# Designing an antibody Fv against Cmr5

The target was the CRISPR type III-B/RAMP module-associated protein Cmr5 from Tistrella.

Target sequence: MSDLERLRAGAAHQAVMEIRAMTSARAYRQRIRSLPAEIVINGLGQALAMLVRDGASDRLEDAAAARTLMEHLQAWLCRGFPASPLAARKGPLVERITTCSDATYVWAGVEAQAYLRWLKKFAEAYLADADDGGRRG

Starting Fv (chains numbered sequentially; H: marks heavy-chain residues, L: light-chain residues, and no prefix the target's): VH: EVQLVESGAEVKKPGSSVKVSCKASGGTFRYSAISWVRQAPGQGLEWMGRINVGNVIIRYAQKFQGRVTITADESTSTAYMELSSLRSEDTAVYYCARILNLKSAAALAYWGQGTTVTVSS VL: QSALTQPASVSGSLGQSVTISCTGTSSDIGNRNPVSWYQQHPGKAPNLMIYDTNRASGVSNRFSGSKSGNTASLTISGLQAEDEADYYCSSLGIDNYFVFGGGTKLTVL

A model of the two together, with the target as the first chain:
């Protein structure tokens, strides 16, 4: 496993362990399952805008999960990724990607997918006990 | 064993800023989260914010949003808290505290000795 | 952020038991939100006593934590003079924000 892939995995592990004991953990696990496809279908910018809208929902657990997932992406893409192309910009991730170069936008989409693979893996592994009550054991 | 050592006491004028350091030893700094908690004289504990070192997720309490900046430097195993636009009400003891471990991240198991910050004219 | 409610003070006699309550909302304490308890003697940093329902390392088995619905409880049995201190509960709120209770002063009579 490359040094970058190790950093990516480590950051994702810490992010998932943070939410593990929270009531929004189930909603987070569900939300992260669809986000990679939404990015492919709608593009990064629109997928992130929808995540922002979800964070304003009156369904408290769904809203909190969306806000948490946005912060997990924002923290990695803007601060955690070594020498991030987005680090020098200010404001939330959604604003940064709407004002960045085309090259940076493409990178952000690719890196978001790479990070989401780890978040999804750890969410499946560690958030199963916080599952929607669909646990039948 | 995990140990947190904070920087020394500060006396500040209103309107200025203060930056408190918290040097960690023991354990793995990257896999930790450092919270900052203050306590005004005769008052209770007040959480100010937290940084998760490895993924650089930062949370600020709403009361301090816009005035507080929390950072960490992995090369020196040191967390920092900077509070700006100081007022007399910011006179307090400032603690750094580290989570027990990733599985028990809600538990603040290791505490610095506290840094007294006095804001006076 | 939500505040956790604790009684301002409780008292008990040497050798007796006392229980300190900590009440929040379902988003603060409810199902799966862990609650921690801290003891603070005057002039000292807080000391973790209980996390969720587990004792921290070195903490006497006279201390136990429990949770029911939106209320967590710290029970101290066999009260000793050294137990006289301030006690704080904490939890993580729905957006992963820490909240502390207002604190409870325990007086040992």
């Amino acid at each position: 496993m490359s040094d970058l892939e190790r950093l990516r995995a480590g950051a994702a592990h810490q992010a998932v362990m943070e939410i593990r004991a929270m009531t929004s953990a189930r909603a987070y696990r569900q939300r992260i399952r669809s986000l990679p496809a939404e990015i492919v279908i709608n593009g990064l910018g629109q997928a992130l805008a929808m995540l922002v809208r979800d964070g304003a929902s009156d369904r408290l657990e769904d809203a909190a999960a969306a806000r948490t997932l946005m912060e997990h992406l924002q923290a990695w893409l803007c601060r955690g990724f070594p020498a991030s192309p987005l680090a020098a910009r200010k404001g939330p991730l959604v604003e940064r990607i709407t004002t960045c170069s085309d090259a940076t936008y493409v990178w952000a989409g690719v890196e978001a997918q790479a990070y989401l693979r780890w978040l999804k893996k750890f969410a499946e592994a560690y958030l199963a006990d916080a599952d929607d009550g669909g646990r039948r054991g | 064993e995990v140990q947190l050592v904070e920087s020394g006491a500060e006396v500040k004028k209103p309107g200025s800023s203060v930056k408190v350091s918290c040097k960690a030893s023991g354990g793995t700094f990257r896999y930790s989260a450092i919270s900052w908690v203050r306590q005004a004289p005769g008052q209770g504990l007040e959480w100010m914010g937290r940084i998760n070192v490895g993924n650089v997720i930062i949370r600020y309490a709403q009361k301090f949003q816009g005035r507080v900046t929390i950072t960490a430097d992995e090369s020196t195993s040191t967390a920092y808290m900077e509070l700006s636009s100081l007022r007399s009400e910011d006179t307090a003891v400032y603690y750094c505290a580290r989570i027990l471990n990733l599985k028990s991240a809600a538990a603040l198991a290791y505490w610095g000795q506290g840094t007294t910050v006095t804001v006076s004219s | 952020q939500s505040a956790l409610t604790q009684p301002a003070s409780v008292s008990g006699s040497l050798g007796q038991s006392v229980t300190i309550s900590c009440t929040g909302t379902s988003s603060d304490i409810g199902n799966r939100n862990p609650v921690s308890w801290y003891q603070q003697h005057p002039g000292k940093a807080p000391n973790l006593m209980i996390y969720d329902t587990n004792r921290a390392s070195g903490v006497s088995n006279r201390f136990s934590g429990s949770k029911s619905g939106n209320t967590a409880s710290l029970t101290i049995s066999g009260l000793q003079a050294e137990d006289e201190a301030d006690y704080y509960c904490s939890s993580l709120g729905i957006d992963n924000y820490f909240v502390f209770g207002g604190g409870t002063k325990l007086t040992v009579l």

All structures and binding changes described here were predicted by computation, and none was observed in an experiment.

## Heavy-chain loops and the target's helices

In round 1, given H:I57L in CDR-H2, predicted binding stayed about level. Isoleucine had rested against E71, H72 and A75, and leucine kept E71 and A75. H:R59 gained a salt bridge to E71, while H:N55 stopped leaning on Q14, so the changes may have cancelled. The starting design remained the reference, the best design so far.

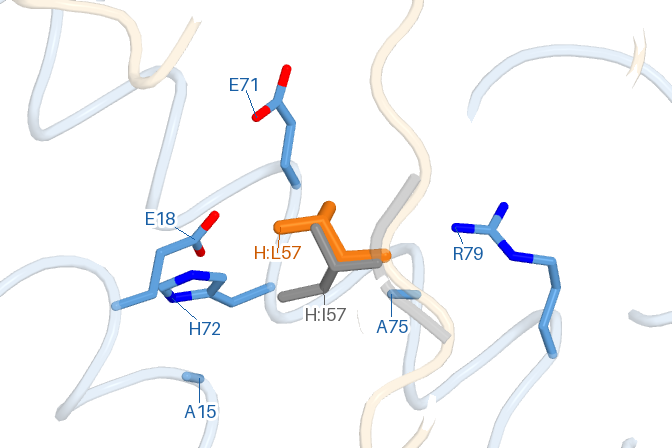
H:I57L near E71, H72 and A75, with the old side chain gray, the new one orange and target residues blue. Here and below, any dashes link polar atoms that lie close in one sampled model; only those that persist from model to model count as bonds in the text.

In round 2, the likely effect of H:A33I in CDR-H1 was weaker predicted binding. Alanine had made no lasting target contact, and the variant could not be placed reliably on Cmr5, so contacts offered no explanation. The mutation was dropped.

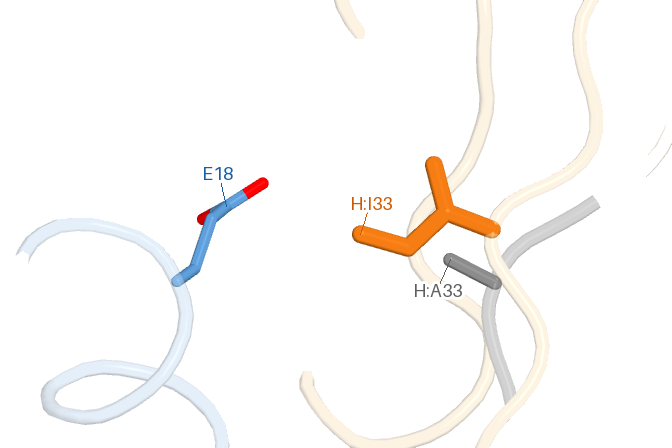
H:A33I beside target residue E18.

In round 3, the binder carrying H:V56F in CDR-H2 showed a predicted gain in affinity over the reference. Valine had touched only R79. Phenylalanine preserved the backbone hydrogen bond to R79 and reached A11, A75, W76 and G80. Its broad ring probably covered a largely nonpolar patch that valine was too short to fill, outweighing the loss of backbone hydrogen bonds from H:G54 and H:N55 to Q14. This variant became the reference.

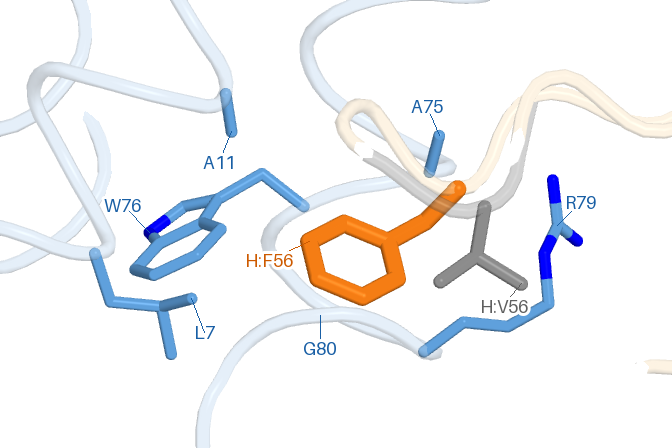
H:V56F among L7, A11, A75, W76, R79 and G80.

Carrying H:N55S, H:I57T, H:L100R and L:I94S in round 4, the binder formed a far stronger modelled interaction than the reference. H:T57 lay against E71, H72 and A75 and added a hydrogen bond to E18, which isoleucine's side chain could not offer. H:S55 stayed against Q14 and A15, L:S94 gave up the close fit with L60 and A64, and H:R100, like the leucine before it, had no regular partner. Credit could not be divided from this round alone, and all four mutations were kept.

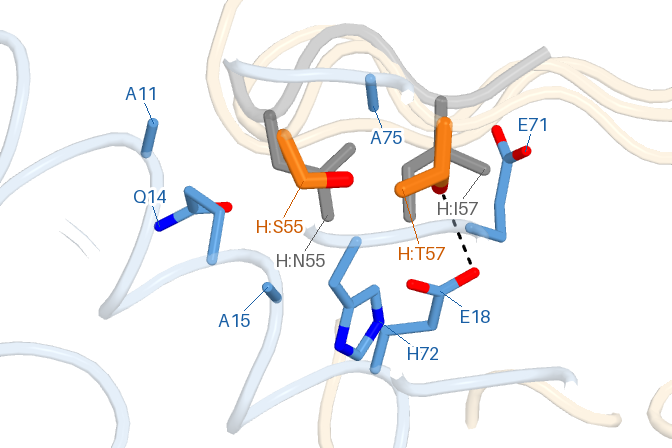
H:I57T and H:N55S with Q14, A15, E18, E71, H72 and A75.

## Around E18 and the light-chain edge

Round 5 returned to H:A33I, which the prediction now marked as probably a better binder. Isoleucine settled against E18, which alanine had not reached, and H:N52 gained hydrogen bonds to Q14, although H:T57 lost its bond to E18. The mutations adopted since round 2 had presumably created a setting that suited the larger side chain: a substitution's value depended on its background. It was carried forward.

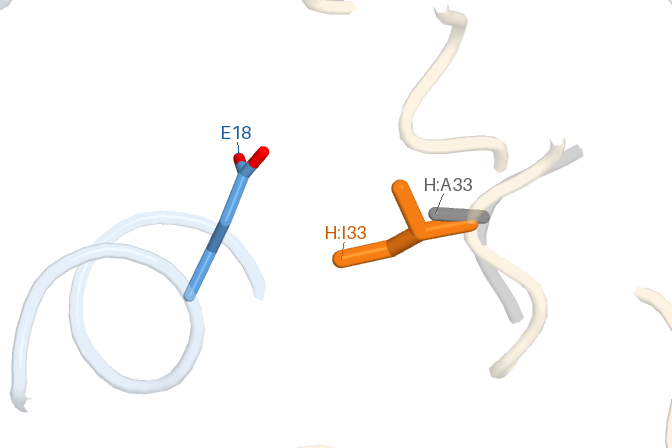
H:A33I and the target's E18.

For the L:Y97L variant of round 6, computed affinity stayed about level with the reference. Neither side chain at this CDR-L3 position engaged the target consistently, which probably explained the indifference. Tyrosine was retained.

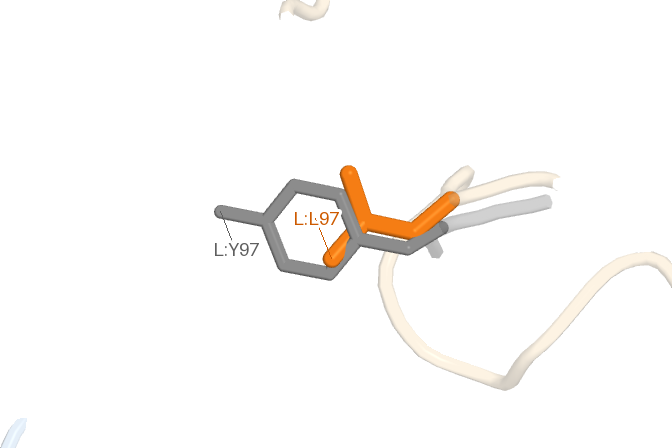
L:Y97L, with no target residue near enough to draw.

In round 7, given H:Y31D, H:R50N, H:N52T and L:D95M, predicted binding dropped. Neutral H:N50 could not replace arginine's salt bridge to E18, and H:T52 bonded to E18 but no longer to Q14. The binder shifted, and H:R59 formed salt bridges with E18 and E71, while H:D31 bonded to Q14 and L:M95 met R67. These contacts apparently did not make up for the original polar network, and the set was discarded.

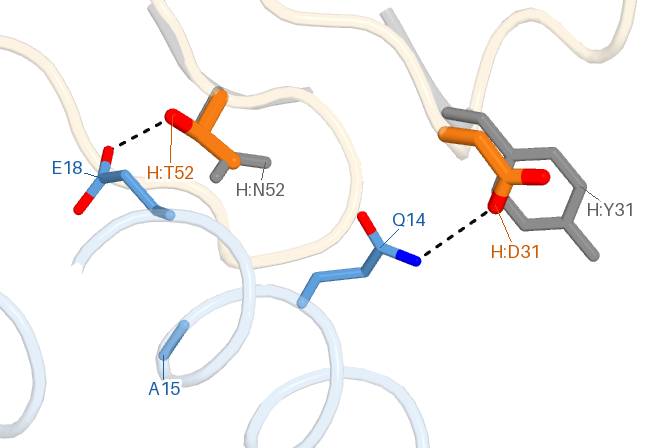
H:N52T and H:Y31D near Q14, A15 and E18.

In round 8, the expected effect of H:I33Y, H:R59E, L:R32I and L:S94N was much weaker binding. The Fv adopted a different pose: H:Y33 bonded to T98, L:I32 lay against P85 and R89, and L:N94 against A88, replacing contacts with E18, T23 and S24. H:E59 ended up near the like-charged E95. Reversing a positive charge that had sat near E71 may have disfavored the old site, but that mutation was not tested alone. The reference stood.

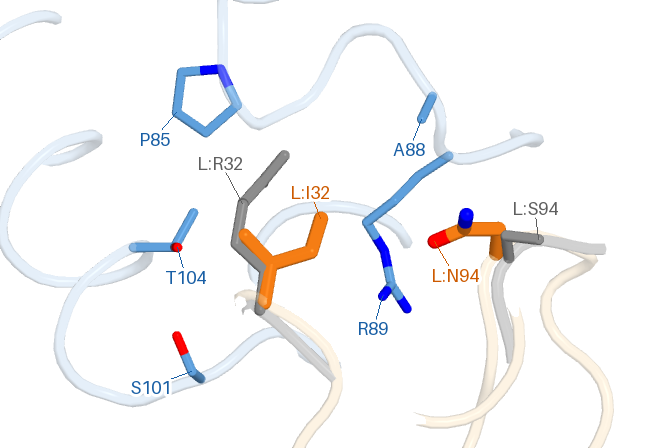
L:R32I and L:S94N near P85, A88, R89 and S101, with the old binder laid onto the new pose.

In round 9, the binder carrying H:N52G, H:S55T, L:R32H and L:N96S showed a large loss of predicted affinity against the reference. Glycine removed the amide that had linked Q14 and E18, the light chain's hold on M22 and T23 faded, and the pose shifted. A new hydrogen bond from H:T55 to E18 was evidently not enough. As in round 7, the loss of H:N52 was one suspect among several. Nothing was kept.

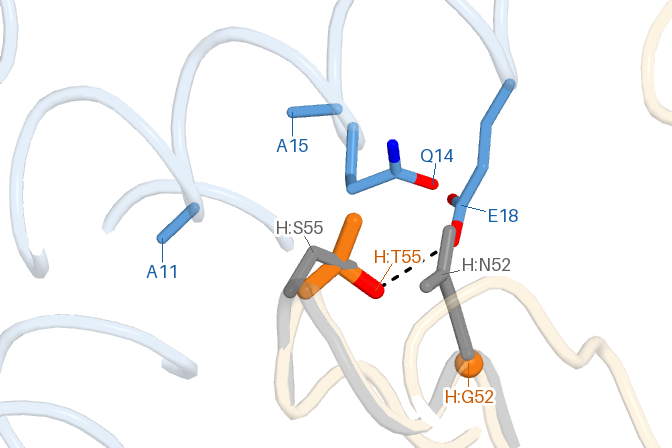
H:S55T and H:N52G with A11, Q14, A15 and E18.

## CDR-H3 and CDR-L1 near A21

Carrying H:I99L, H:S104D, L:D28N and L:P34A in round 10, the binder formed a stronger predicted interaction than the reference. None of the new side chains held a persistent target contact, and of the old ones only L:P34 had grazed A21. Elsewhere, H:R59 gained a salt bridge to E18, H:L102 reached E18, and H:A105 met A21. The benefit was therefore probably indirect, perhaps through loop positioning. All four mutations entered the reference.

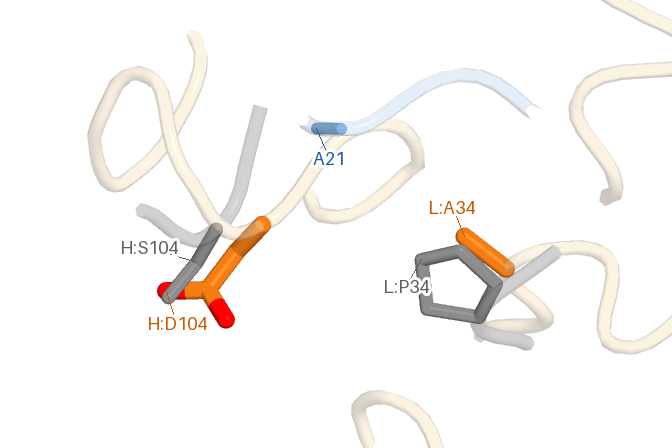
L:P34A and H:S104D with target residue A21.

## CDR-H2 and CDR-L3 across the helical face

Round 11 combined H:F56N, H:T57Y, H:L102Y and L:G93L, and the prediction pointed to a far worse binder. No dependable pose emerged, so the new contacts could not be read. Removing the ring from the W76 patch while enlarging the residues beside H72, M17 and T23 might have spoiled the fit. The set was rejected.

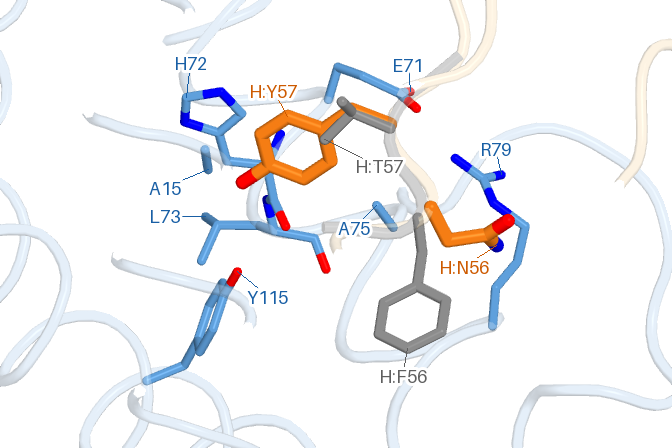
H:T57Y and H:F56N near E71, H72, A75 and R79, with the variant laid onto the earlier design's pose.

For the round 12 variant, with H:I33A, H:F56G, H:T57I and L:D95N, computed affinity fell far below the reference. H:G56 retained the backbone bond to R79 but none of the ring's contacts, and H:A33 no longer reached E18. H:I57 traded E71 and A75 for A15, and L:N95 let go of L60 and R67. The pose shifted and H:N52 lost hydrogen bonds as well, so the damage probably had several sources. The reference was unchanged.

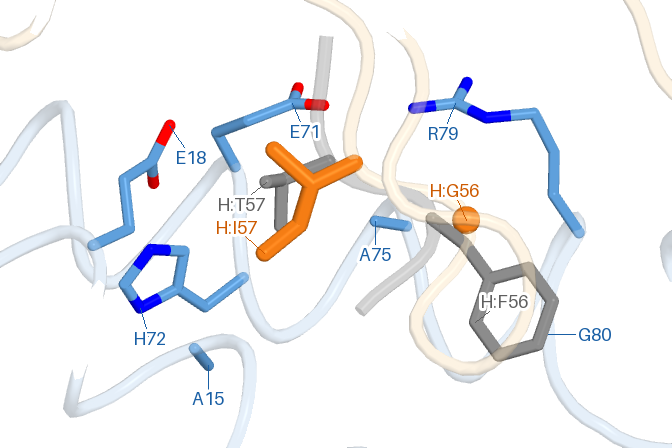
H:T57I and H:F56G with A15, E71, H72, A75, R79 and G80.

In round 13, given H:I33A, H:V53L, H:F56V and L:S94I, modelled binding dropped sharply. H:V56 touched A75 and R79 but missed A11, W76 and G80. L:I94 lacked serine's hydrogen bond to T23, and H:L53, like valine before it, stayed out of the interface. E18 lost the isoleucine contact, along with its links to H:N52, H:R59 and H:L102. Thinner coverage of both E18 and the nonpolar patch plausibly explained the result, and the variant was set aside.

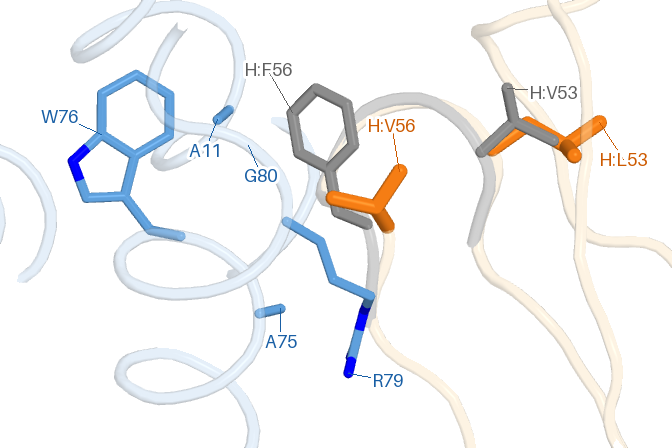
H:F56V and H:V53L near A11, A75, W76, R79 and G80.

In round 14, the likely effect of L:N96Y was weaker computed binding. Asparagine had rested on M22 and hydrogen-bonded to S24 and T68. Tyrosine kept M22 and S24 and reached I19, but touched T68 without bonding to it. L:D95 gained a salt bridge to R67, yet the contacts of H:L102 with E18, H:A105 with A21 and L:S94 with T23 disappeared. The bulky ring may have unsettled its neighbors, and asparagine stayed.

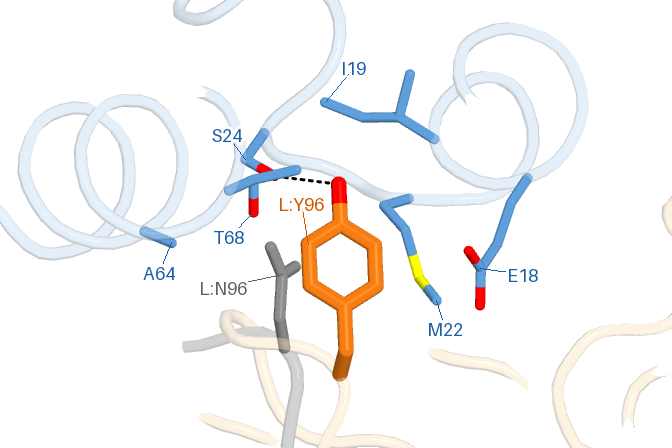
L:N96Y among I19, M22, S24, A64 and T68.

In round 15, the binder carrying H:T57I showed a predicted loss of affinity relative to the reference. Isoleucine kept E71 and H72 but exchanged A75 for A15, and L:S94 lost touch with E61. This reversal isolated one mutation from round 4 and supported threonine, at least in this background. Since leucine and isoleucine had fared alike in round 1, a smaller, more polar residue probably suited the surface beside E71 and H72. Threonine was retained.

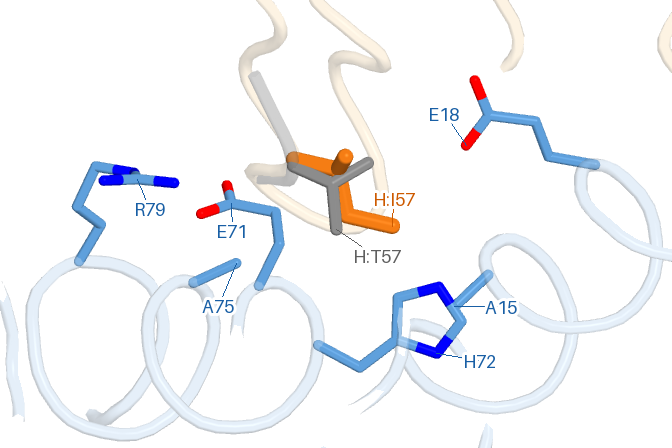
H:T57I with A15, E18, E71, H72, A75 and R79.

## The interface as a whole

The best design was the reference established in round 10, predicted to bind far better than the start and modelled with a confident interface. It carried H:A33I, H:N55S, H:V56F, H:I57T, H:I99L, H:L100R, H:S104D, L:D28N, L:P34A and L:I94S.

Final sequence: VH: EVQLVESGAEVKKPGSSVKVSCKASGGTFRYSIISWVRQAPGQGLEWMGRINVGSFTIRYAQKFQGRVTITADESTSTAYMELSSLRSEDTAVYYCARLRNLKDAAALAYWGQGTTVTVSS VL: QSALTQPASVSGSLGQSVTISCTGTSSNIGNRNAVSWYQQHPGKAPNLMIYDTNRASGVSNRFSGSKSGNTASLTISGLQAEDEADYYCSSLGSDNYFVFGGGTKLTVL

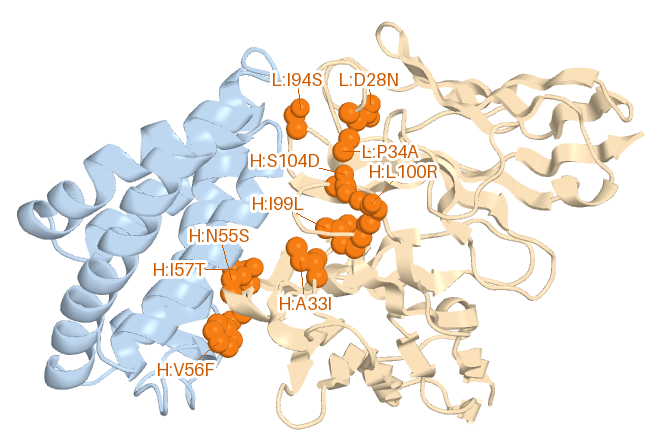
The whole final complex, with the target pale blue, the binder pale orange and side chains that differ from the start as orange spheres.

The predictions favored a binder anchored by CDR-H2, with an aromatic H:F56 over A11, A75, W76 and G80, and a small, polar H:T57 beside E71 and H72. They also preferred a branched, nonpolar H:I33 against E18, once the surrounding sequence allowed it, and a compact hydrogen-bonding L:N96 at M22, S24 and T68. Single mutations supported each of these choices.

With less certainty, because the evidence came from combined mutations, they favored positive H:R50 and H:R59 around E18, an amide at H:N52 bridging Q14 and E18, and small or polar residues at H:S55, L:S94 and L:D95. H:L102 and H:A105 supplied nonpolar cover for M17 and A21. The changes to avoid, by these predictions, were shrinking H:F56, replacing H:T57 with a larger hydrophobic residue, putting a bulky ring at L:N96, and stripping positive charge or hydrogen-bond donors from around E18.